# Mutating an antibody Fv against a Streptomyces peptidoglycan binding-like domain

Target, from a Streptomyces peptidoglycan binding-like domain-containing protein: MDRLPSHEPPPSPTPILRFGDSGPEVESLQRLLVRKGLYKGKIHGRFDRGVRQALSKFQLALRIENDEWGTYGPATRRALEE

Starting Fv: VH: QVQLQESGPGLVKPSETLSLTCTVSGFSVSTNSFHWVRQAPGKGLEWLGVIFHNEFTIYNTPFTSRLTISVDTSKNQFSLKLSSVTAADTAVYYCAREDDDTLDHWGQGTLVTVSS VL: EIVLTQSPDFQSVTPKEKVTITCRASQSVRNFLHWYQQKPDQSPKLLIKHASTLVSGIPSRFSGSGSGTDFTLTINSLEAEDAATYYCQQTYDDPLTFGQGTKLEIK

A model of the two together, with the target as the first chain:
């Protein structure tokens, strides 16, 4: 008799990255944006105006409306990381 | 080392188009964002606009109908065109590189005088 | 548009004195406030970024502080070569704006 998996609470949502954030998650985003040809600035781990502009243009081109413009939210992440 | 140098005519007649070029060395124009800033004689700094690394532009509000900033990657240059100039457009014009939200390298500036 | 108001407009100062220049923003710019120095007949030079980060190569007598709307540039022991006009700039929101400038002269 198969048992359903135990019901664990979901992990915390992946944080939204936004203008002014810094750290390893921003560095990973910058590397991803460079690989996708969307960002050509330095990979310094700071969410600067160049990162914000790259994300805004990406969101506009793909008509992503569920995230705040210029932020790395769930819809933008799904679109960029797939 | 990044260097920027403005070039263009020093004298422009009223109603004509002011046209300047910034030549960049040490970095490709396609890897950074670049700005134009001007300074009327004896006055403060006035931001004109930016062309981002992805060639998107933002212009200061008073200039949106008259200003064009563009890039020529084959010559590693970016440019400014300001149409319908008047004496109020007389200024020293600077090009500058943006890095990490700041203008960390500036050209030496070129004076443009608008006069008959 | 975010207006930056500097104080004072002009100050005549004696070498070795501490000098304080303020910049007030019309709305919060968080820490996206930067300071530039412009000597006569020269282009501007970046001194301090993000309110308080001293740029490599800038003398340690320069420092910056503040966040939100109120910012300060301090020169702790003025040198003769510090005679210049100083500008704050915000990069929080477009259009980018500069303060009107503060001119320091040596007595």
């Amino acid at each position: 008799m198969d048992r359903l998996p135990s019901h664990e609470p979901p992990p915390s949502p992946t944080p939204i990255l936004r203008f002014g954030d810094s750290g390893p998650e921003v560095e990973s985003l910058q590397r991803l944006l460079v690989r996708k040809g969307l960002y050509k600035g330095k990979i310094h781990g700071r969410f600067d105006r160049g990162v914000r502009q790259a994300l805004s243009k990406f969101q506009l081109a793909l008509r992503i409306e569920n995230d705040e413009w210029g932020t790395y939210g769930p819809a933008t992440r799904r679109a960029l990381e797939e | 080392q990044v260097q920027l140098q403005e070039s263009g005519p020093g004298l422009v007649k009223p109603s004509e188009t002011l046209s300047l070029t910034c030549t960049v060395s040490g970095f490709s124009v396609s890897t950074n964002s670049f700005h134009w800033v001007r300074q009327a004689p004896g006055k403060g700094l006035e931001w004109l606009g930016v062309i981002f690394h992805n060639e998107f532009t933002i212009y200061n509000t008073p200039f949106t109908s008259r200003l064009t900033i563009s890039v020529d990657t084959s010559k590693n240059q970016f440019s400014l065109k300001l149409s319908s100039v008047t004496a109020a457009d007389t200024a020293v014009y600077y090009c500058a590189r943006e890095d990490d939200d700041t203008l960390d390298h500036w050209g030496q500036g070129t004076l443009v005088t608008v006069s008959s | 548009e975010i207006v930056l108001t500097q104080s004072p407009d002009f100050q005549s100062v004696t070498p070795k004195e501490k000098v304080t220049i303020t910049c007030r923003a019309s709305q919060s710019v968080r820490n996206f406030l930067h300071w530039y120095q412009q000597k006569p007949d020269q282009s501007p030079k970046l001194l301090i970024k993000h309110a308080s980060t001293l740029v490599s190569g800038i003398p340690s007598r320069f420092s910056g502080s503040g966040s939100g709307t109120d910012f300060t540039l301090t020169i702790n022991s003025l040198e003769a070569e510090d005679a210049a006009t100083y500008y704050c700039q915000q990069t929080y929101d477009d259009p980018l704006t500069f303060g009107q400038g503060t001119k320091l002269e040596i007595k």

The site combined a helical stretch of the target, including Arg49, Gly50, Arg52, Gln53 and Lys57, with loops bearing Phe19, Gly20, Leu38 to Lys42, Arg46 and Asp48. Antibody residues are labelled heavy or light, and numbering runs sequentially along each chain. All structures and binding outcomes here were computed, and none came from an assay.

## 1. Heavy Glu98Ser

For the heavy Glu98Ser variant, predicted affinity fell sharply relative to the starting design. The CDR-H3 glutamate had formed a salt bridge with target Arg49, which a short, neutral serine could not replace. The variant could not be placed reliably on the target.

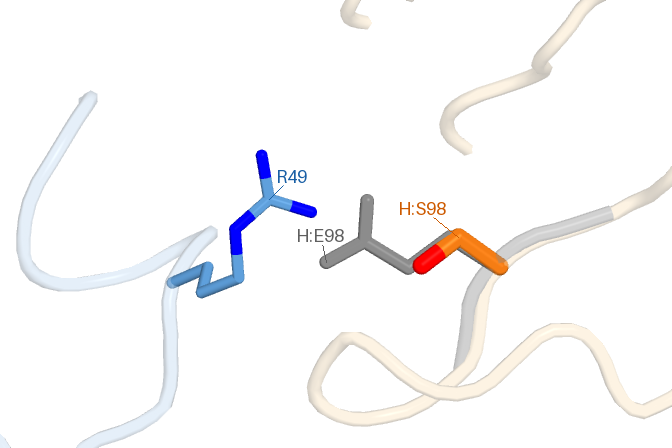
Heavy Glu98Ser overlaid on the earlier pose near target Arg49, with the old side chain gray, the new one orange and the target blue. These views use one predicted model apiece and draw its polar contacts as dashes; the discussion ignores those that don't recur across predictions.

## 2. Light Leu96Asp

The computed change in binding for light Leu96Asp was a decrease. This CDR-L3 leucine had rested against target Arg49. Aspartate offered a complementary charge but gave no dependable pose, so nonpolar contact with the arginine may have mattered more here.

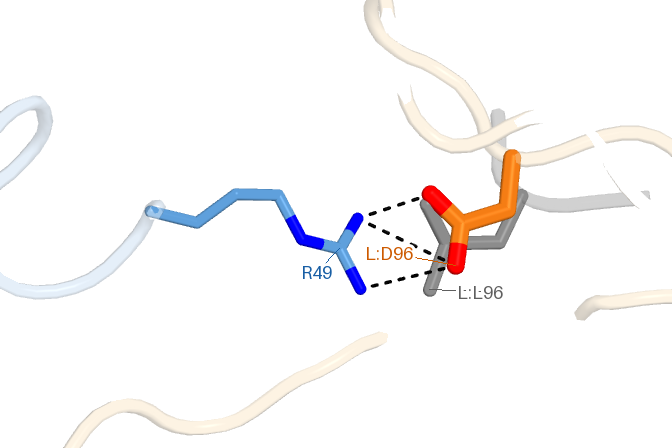
Light Leu96Asp beside target Arg49.

## 3. Heavy Asp100Glu and Asp101Arg

Together, heavy Asp100Glu and Asp101Arg were predicted to strongly destabilize binding. In CDR-H3, Asp100 had paired with target Arg46, while Asp101 had hydrogen-bonded to the backbone of target Arg49. No trustworthy complex emerged. Another arginine plausibly clashed with this basic patch, though neither mutation was tested alone.

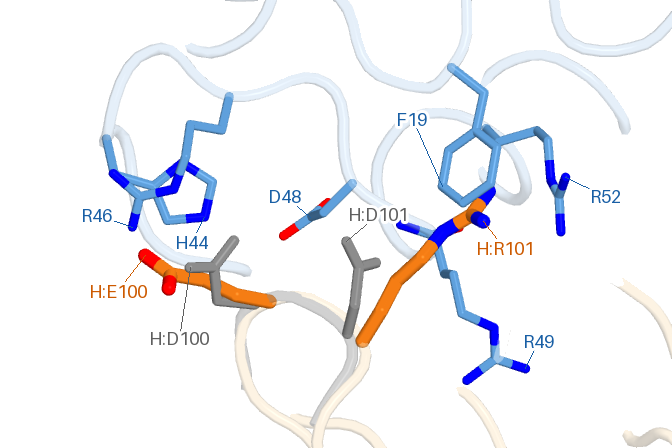
Heavy Asp100Glu and Asp101Arg overlaid on the earlier pose, near target Arg46, Asp48 and Arg49.

## 4. Heavy His53Phe

With heavy His53Phe, predicted affinity rose, and the variant replaced the starting design as the running best. The CDR-H2 histidine had lain against target Tyr39 and Lys40 and hydrogen-bonded to the Gly50 backbone. Phenylalanine gave up that bond and packed against Tyr39 and Gly50, where a nonpolar ring apparently compensated for the loss.

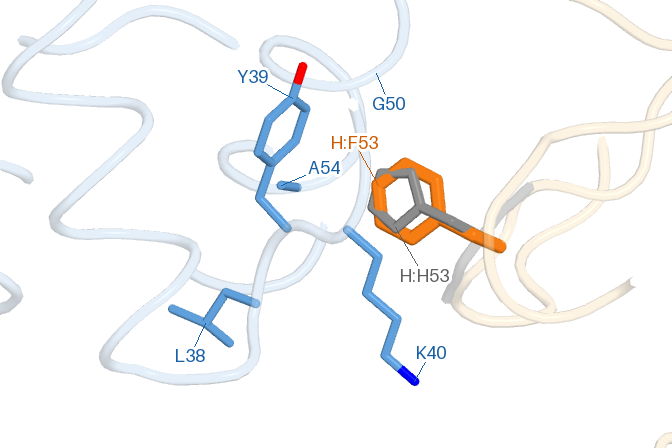
Heavy His53Phe among target Tyr39, Lys40 and Gly50.

## 5. Light Leu96Tyr

The modelled effect of light Leu96Tyr was a large decrease in binding. Leucine's contact with target Arg49 gave way to an uncertain pose. With both aspartate and tyrosine faring poorly, this position seemed to suit a medium-sized aliphatic side chain.

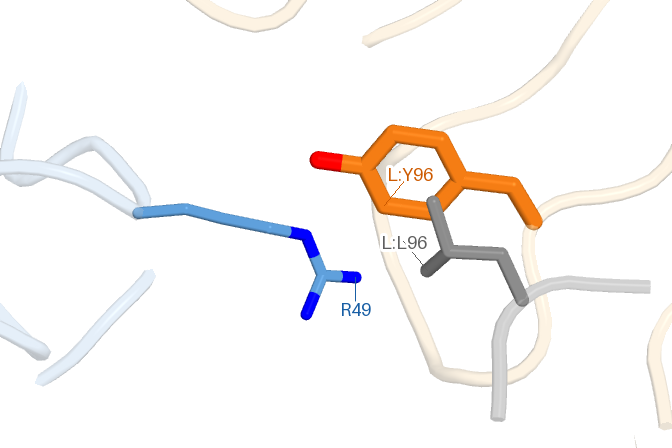
Light Leu96Tyr next to target Arg49.

## 6. Light Thr91Phe

Light Thr91Phe was computed to be strongly destabilizing for binding. The CDR-L3 threonine had only grazed target Phe19 and Arg49, so lost contacts explained little. The ring may have lacked room, but there was no reliable pose to confirm that.

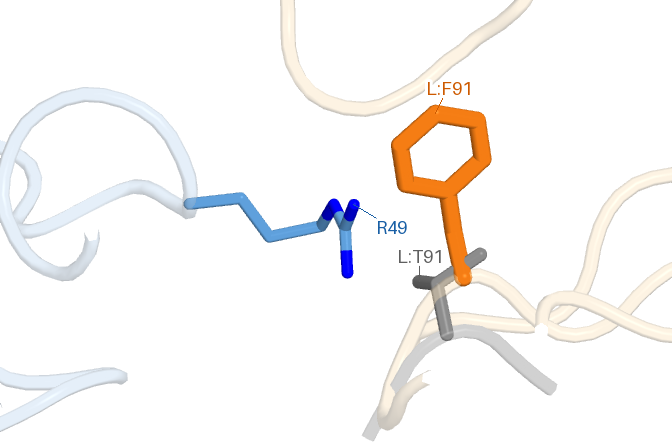
Light Thr91Phe near target Arg49.

## 7. Heavy Glu98Trp and light Arg30Glu

For heavy Glu98Trp with light Arg30Glu, expected affinity dropped far below the running best. The glutamate had packed and ion-paired with target Arg49, and the CDR-L1 arginine had hydrogen-bonded to the target Phe19 backbone. The new arrangement was unresolved, and either loss, or tryptophan's bulk, could have been responsible.

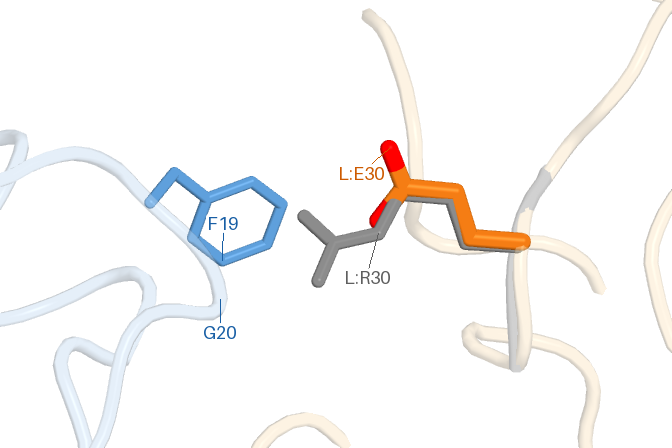
Light Arg30Glu overlaid on the earlier pose, with target Phe19 and Gly20.

## 8. Heavy Glu98Asp and Asp99Thr

Heavy Glu98Asp with Asp99Thr brought a large decrease in computed binding. The original residues had formed salt bridges with target Arg49 and Lys42, respectively. Shortening one acid and neutralizing the other could have disrupted both, although the variant yielded no convincing complex to inspect.

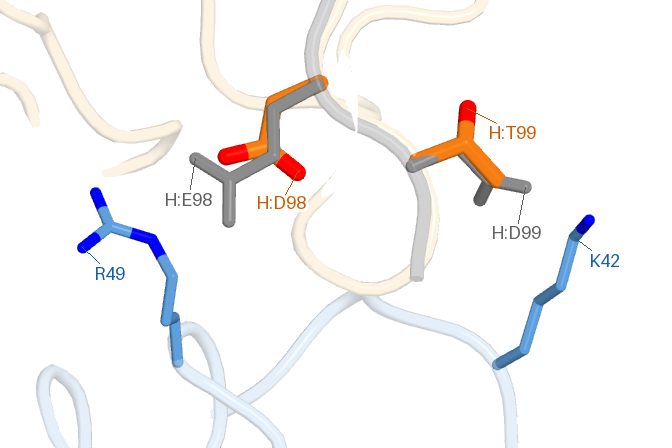
Heavy Glu98Asp and Asp99Thr overlaid on the earlier pose, with target Lys42 and Arg49.

## 9. Heavy Phe53Leu and light Leu96Gln

Combining heavy Phe53Leu and light Leu96Gln was predicted to destabilize binding severely. It removed the ring lying on target Tyr39 and Gly50 and made a neighbour of target Arg49 polar, leaving the pose in doubt. This fitted the earlier losses at light position 96, but the two effects could not be separated.

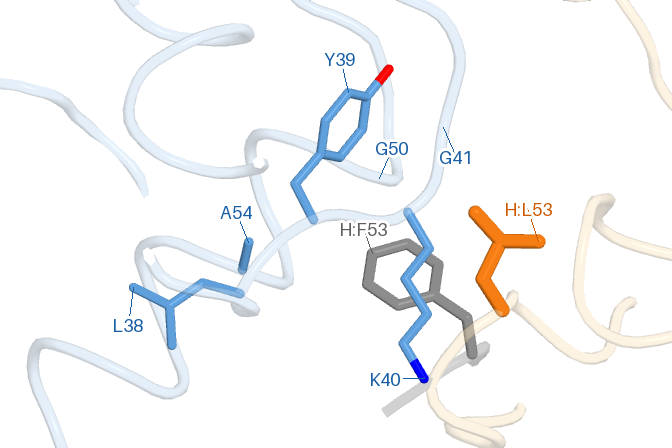
Heavy Phe53Leu near target Tyr39, Lys40 and Gly50.

## 10. Heavy Phe52Ser and Asn54Tyr

With heavy Phe52Ser and Asn54Tyr in CDR-H2, predicted affinity fell steeply against the running best. Phenylalanine had covered target Arg49 and Gln53, whereas serine only brushed Gln53. Tyrosine kept asparagine's packing on target Lys57, but the hydrogen bond to Lys57 was replaced by one to the Gln53 backbone.

Light Tyr92 gained contact with target Phe19, while heavy Phe53, Phe56 and Glu98 lost their packing on target Gly50, Gln53 and Arg49, respectively. The fit along the helix appeared to have loosened.

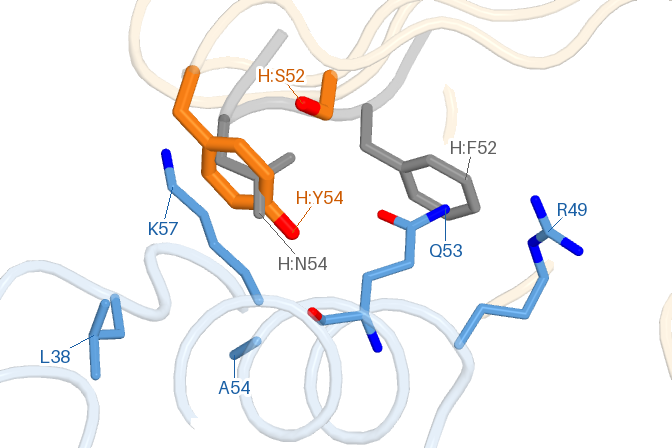
Heavy Phe52Ser and Asn54Tyr with target Arg49, Gln53 and Lys57.

## 11. Heavy Asp100Leu and light Tyr92Ala

The computed change in binding for heavy Asp100Leu plus light Tyr92Ala was a large decrease. Leucine could not maintain the salt bridge to target Arg46. The CDR-L3 tyrosine had bonded to target Arg52 through its own backbone, which alanine could in principle also do. That cast suspicion on the lost charge, though no credible pose supported the inference.

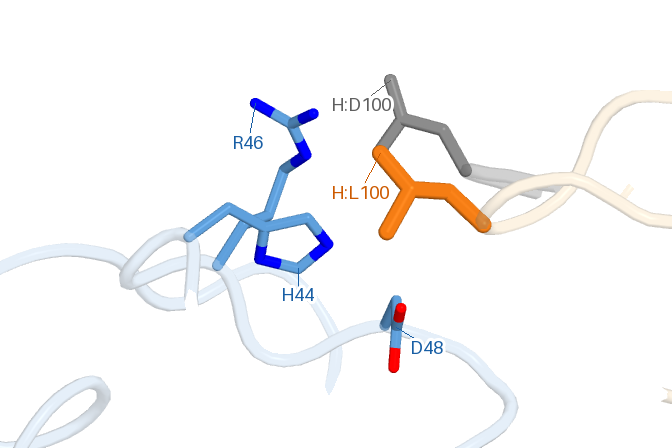
Heavy Asp100Leu overlaid on the earlier pose, with target His44, Arg46 and Asp48.

## 12. Heavy Phe52Trp and Phe53Ser

Heavy Phe52Trp with Phe53Ser was modelled as destabilizing for binding. Tryptophan retained the contacts with target Arg49 and Gln53 and added Gly50. Serine lost the packing on target Tyr39 and Gly50 and scarcely reached Lys40. The larger ring may simply have failed to offset its neighbour's loss.

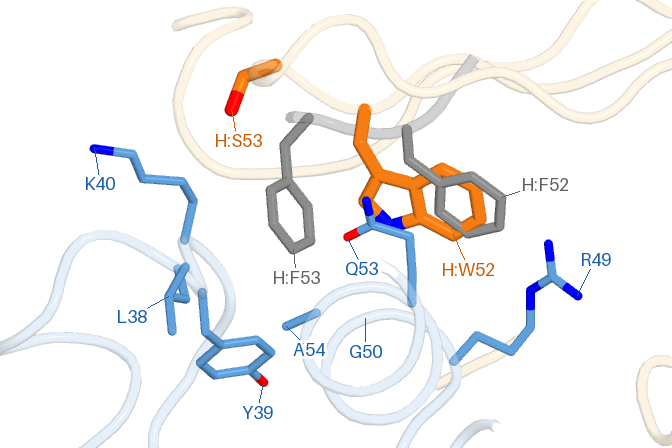
Heavy Phe52Trp and Phe53Ser with target Tyr39, Lys40, Arg49, Gly50 and Gln53.

## 13. Heavy Asp101Ile

For heavy Asp101Ile, predicted affinity fell far below the running best. The aspartate had sat close to the like charge of target Asp48, yet it packed on Asp48 and Arg49 and hydrogen-bonded to the Arg49 backbone. Isoleucine gave no settled pose, suggesting that the polar fit outweighed any repulsion.

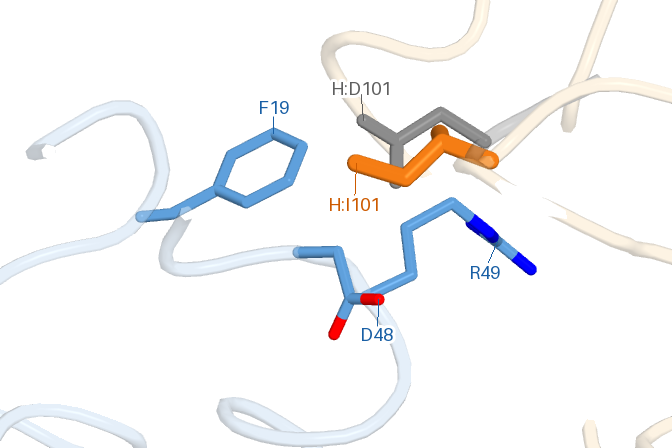
Heavy Asp101Ile overlaid on the earlier pose, with target Phe19, Asp48 and Arg49.

## 14. Heavy Asp100Gly

Heavy Asp100Gly produced a large decrease in modelled binding. It deleted the carboxylate paired with target Arg46, and the complex became uncertain. This single mutation supported the value of the aspartate, although glycine may also have made CDR-H3 too flexible.

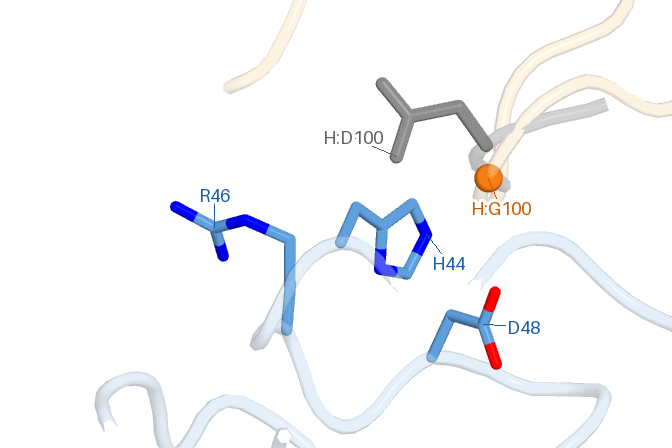
Heavy Asp100Gly near target His44, Arg46 and Asp48.

## 15. Light Phe32Val

Light Phe32Val was predicted to stabilize binding and joined heavy His53Phe in the running best. The CDR-L1 phenylalanine had touched target Phe19 and Gly20, while valine touched only Phe19. However, heavy Asp101 and light Tyr92 now packed on Phe19 too, so the smaller side chain perhaps let them close around the target's ring.

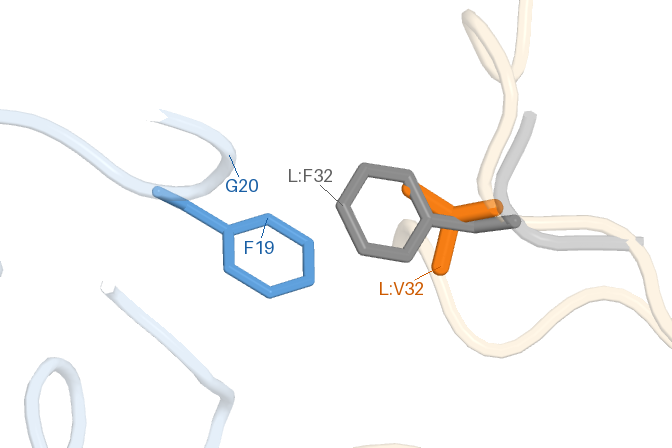
Light Phe32Val beside target Phe19 and Gly20.

## 16. Heavy Phe53Asp and light Tyr92Gln

With heavy Phe53Asp and light Tyr92Gln, predicted affinity rose above the running best, and both mutations were kept. Aspartate traded the ring's contacts on target Tyr39 and Gly50 for packing on Lys40 and a hydrogen bond to the Gly41 backbone, a plausible match for this lysine-bearing loop. Glutamine preserved tyrosine's contact with target Phe19 and its backbone bond to Arg52.

Nearby, heavy Phe52 gained contact with target Gly50. Heavy Asn54 stopped packing on target Lys57 and hydrogen-bonded to Gln53 and the Leu38 backbone, and heavy Asp100 was no longer close to target Asp48. Neither mutation could be credited alone.

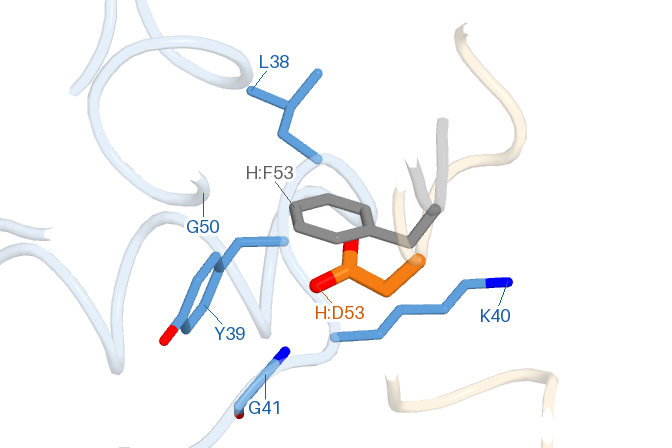
Heavy Phe53Asp with target Tyr39, Lys40, Gly41 and Gly50.

## The resulting design

The best design overall carried heavy His53Asp, light Phe32Val and light Tyr92Gln. It was predicted to bind far better than the start, with a confidently modelled interface.

Final Fv: VH: QVQLQESGPGLVKPSETLSLTCTVSGFSVSTNSFHWVRQAPGKGLEWLGVIFDNEFTIYNTPFTSRLTISVDTSKNQFSLKLSSVTAADTAVYYCAREDDDTLDHWGQGTLVTVSS VL: EIVLTQSPDFQSVTPKEKVTITCRASQSVRNVLHWYQQKPDQSPKLLIKHASTLVSGIPSRFSGSGSGTDFTLTINSLEAEDAATYYCQQTQDDPLTFGQGTKLEIK

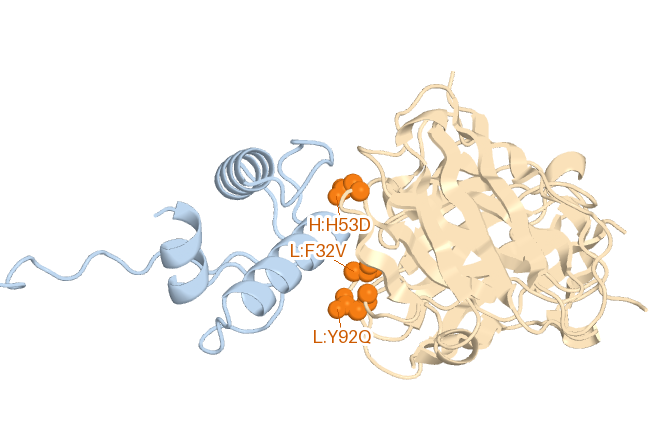
The final complex, with the target pale blue, the antibody pale orange and the side chains that differ from the start as orange spheres.

## What this target wants from a binder

The predictions favored an acidic CDR-H3: heavy Glu98, Asp99 and Asp100 paired with target Arg49, Lys42 and Arg46, respectively, and heavy Asp101 bonded to the Arg49 backbone. Single mutations supported all of these except Asp99, which was changed only in a pair. Target Arg49 was the hub, also met by aromatic heavy Phe52, aliphatic light Leu96 and the untested light Asp94.

Heavy position 53 accommodated either a ring on target Tyr39 or, alongside light Gln92, an aspartate bonding to the target's loop backbone. Around target Phe19, the models preferred valine to phenylalanine at light position 32, while tyrosine and glutamine made the same contacts at light position 92.

The predictions argued against removing the CDR-H3 acids, putting a bulky ring at light position 91, or making light Leu96 charged or aromatic. Serine at heavy position 52 or 53 was also disfavored, though only paired mutations tested it.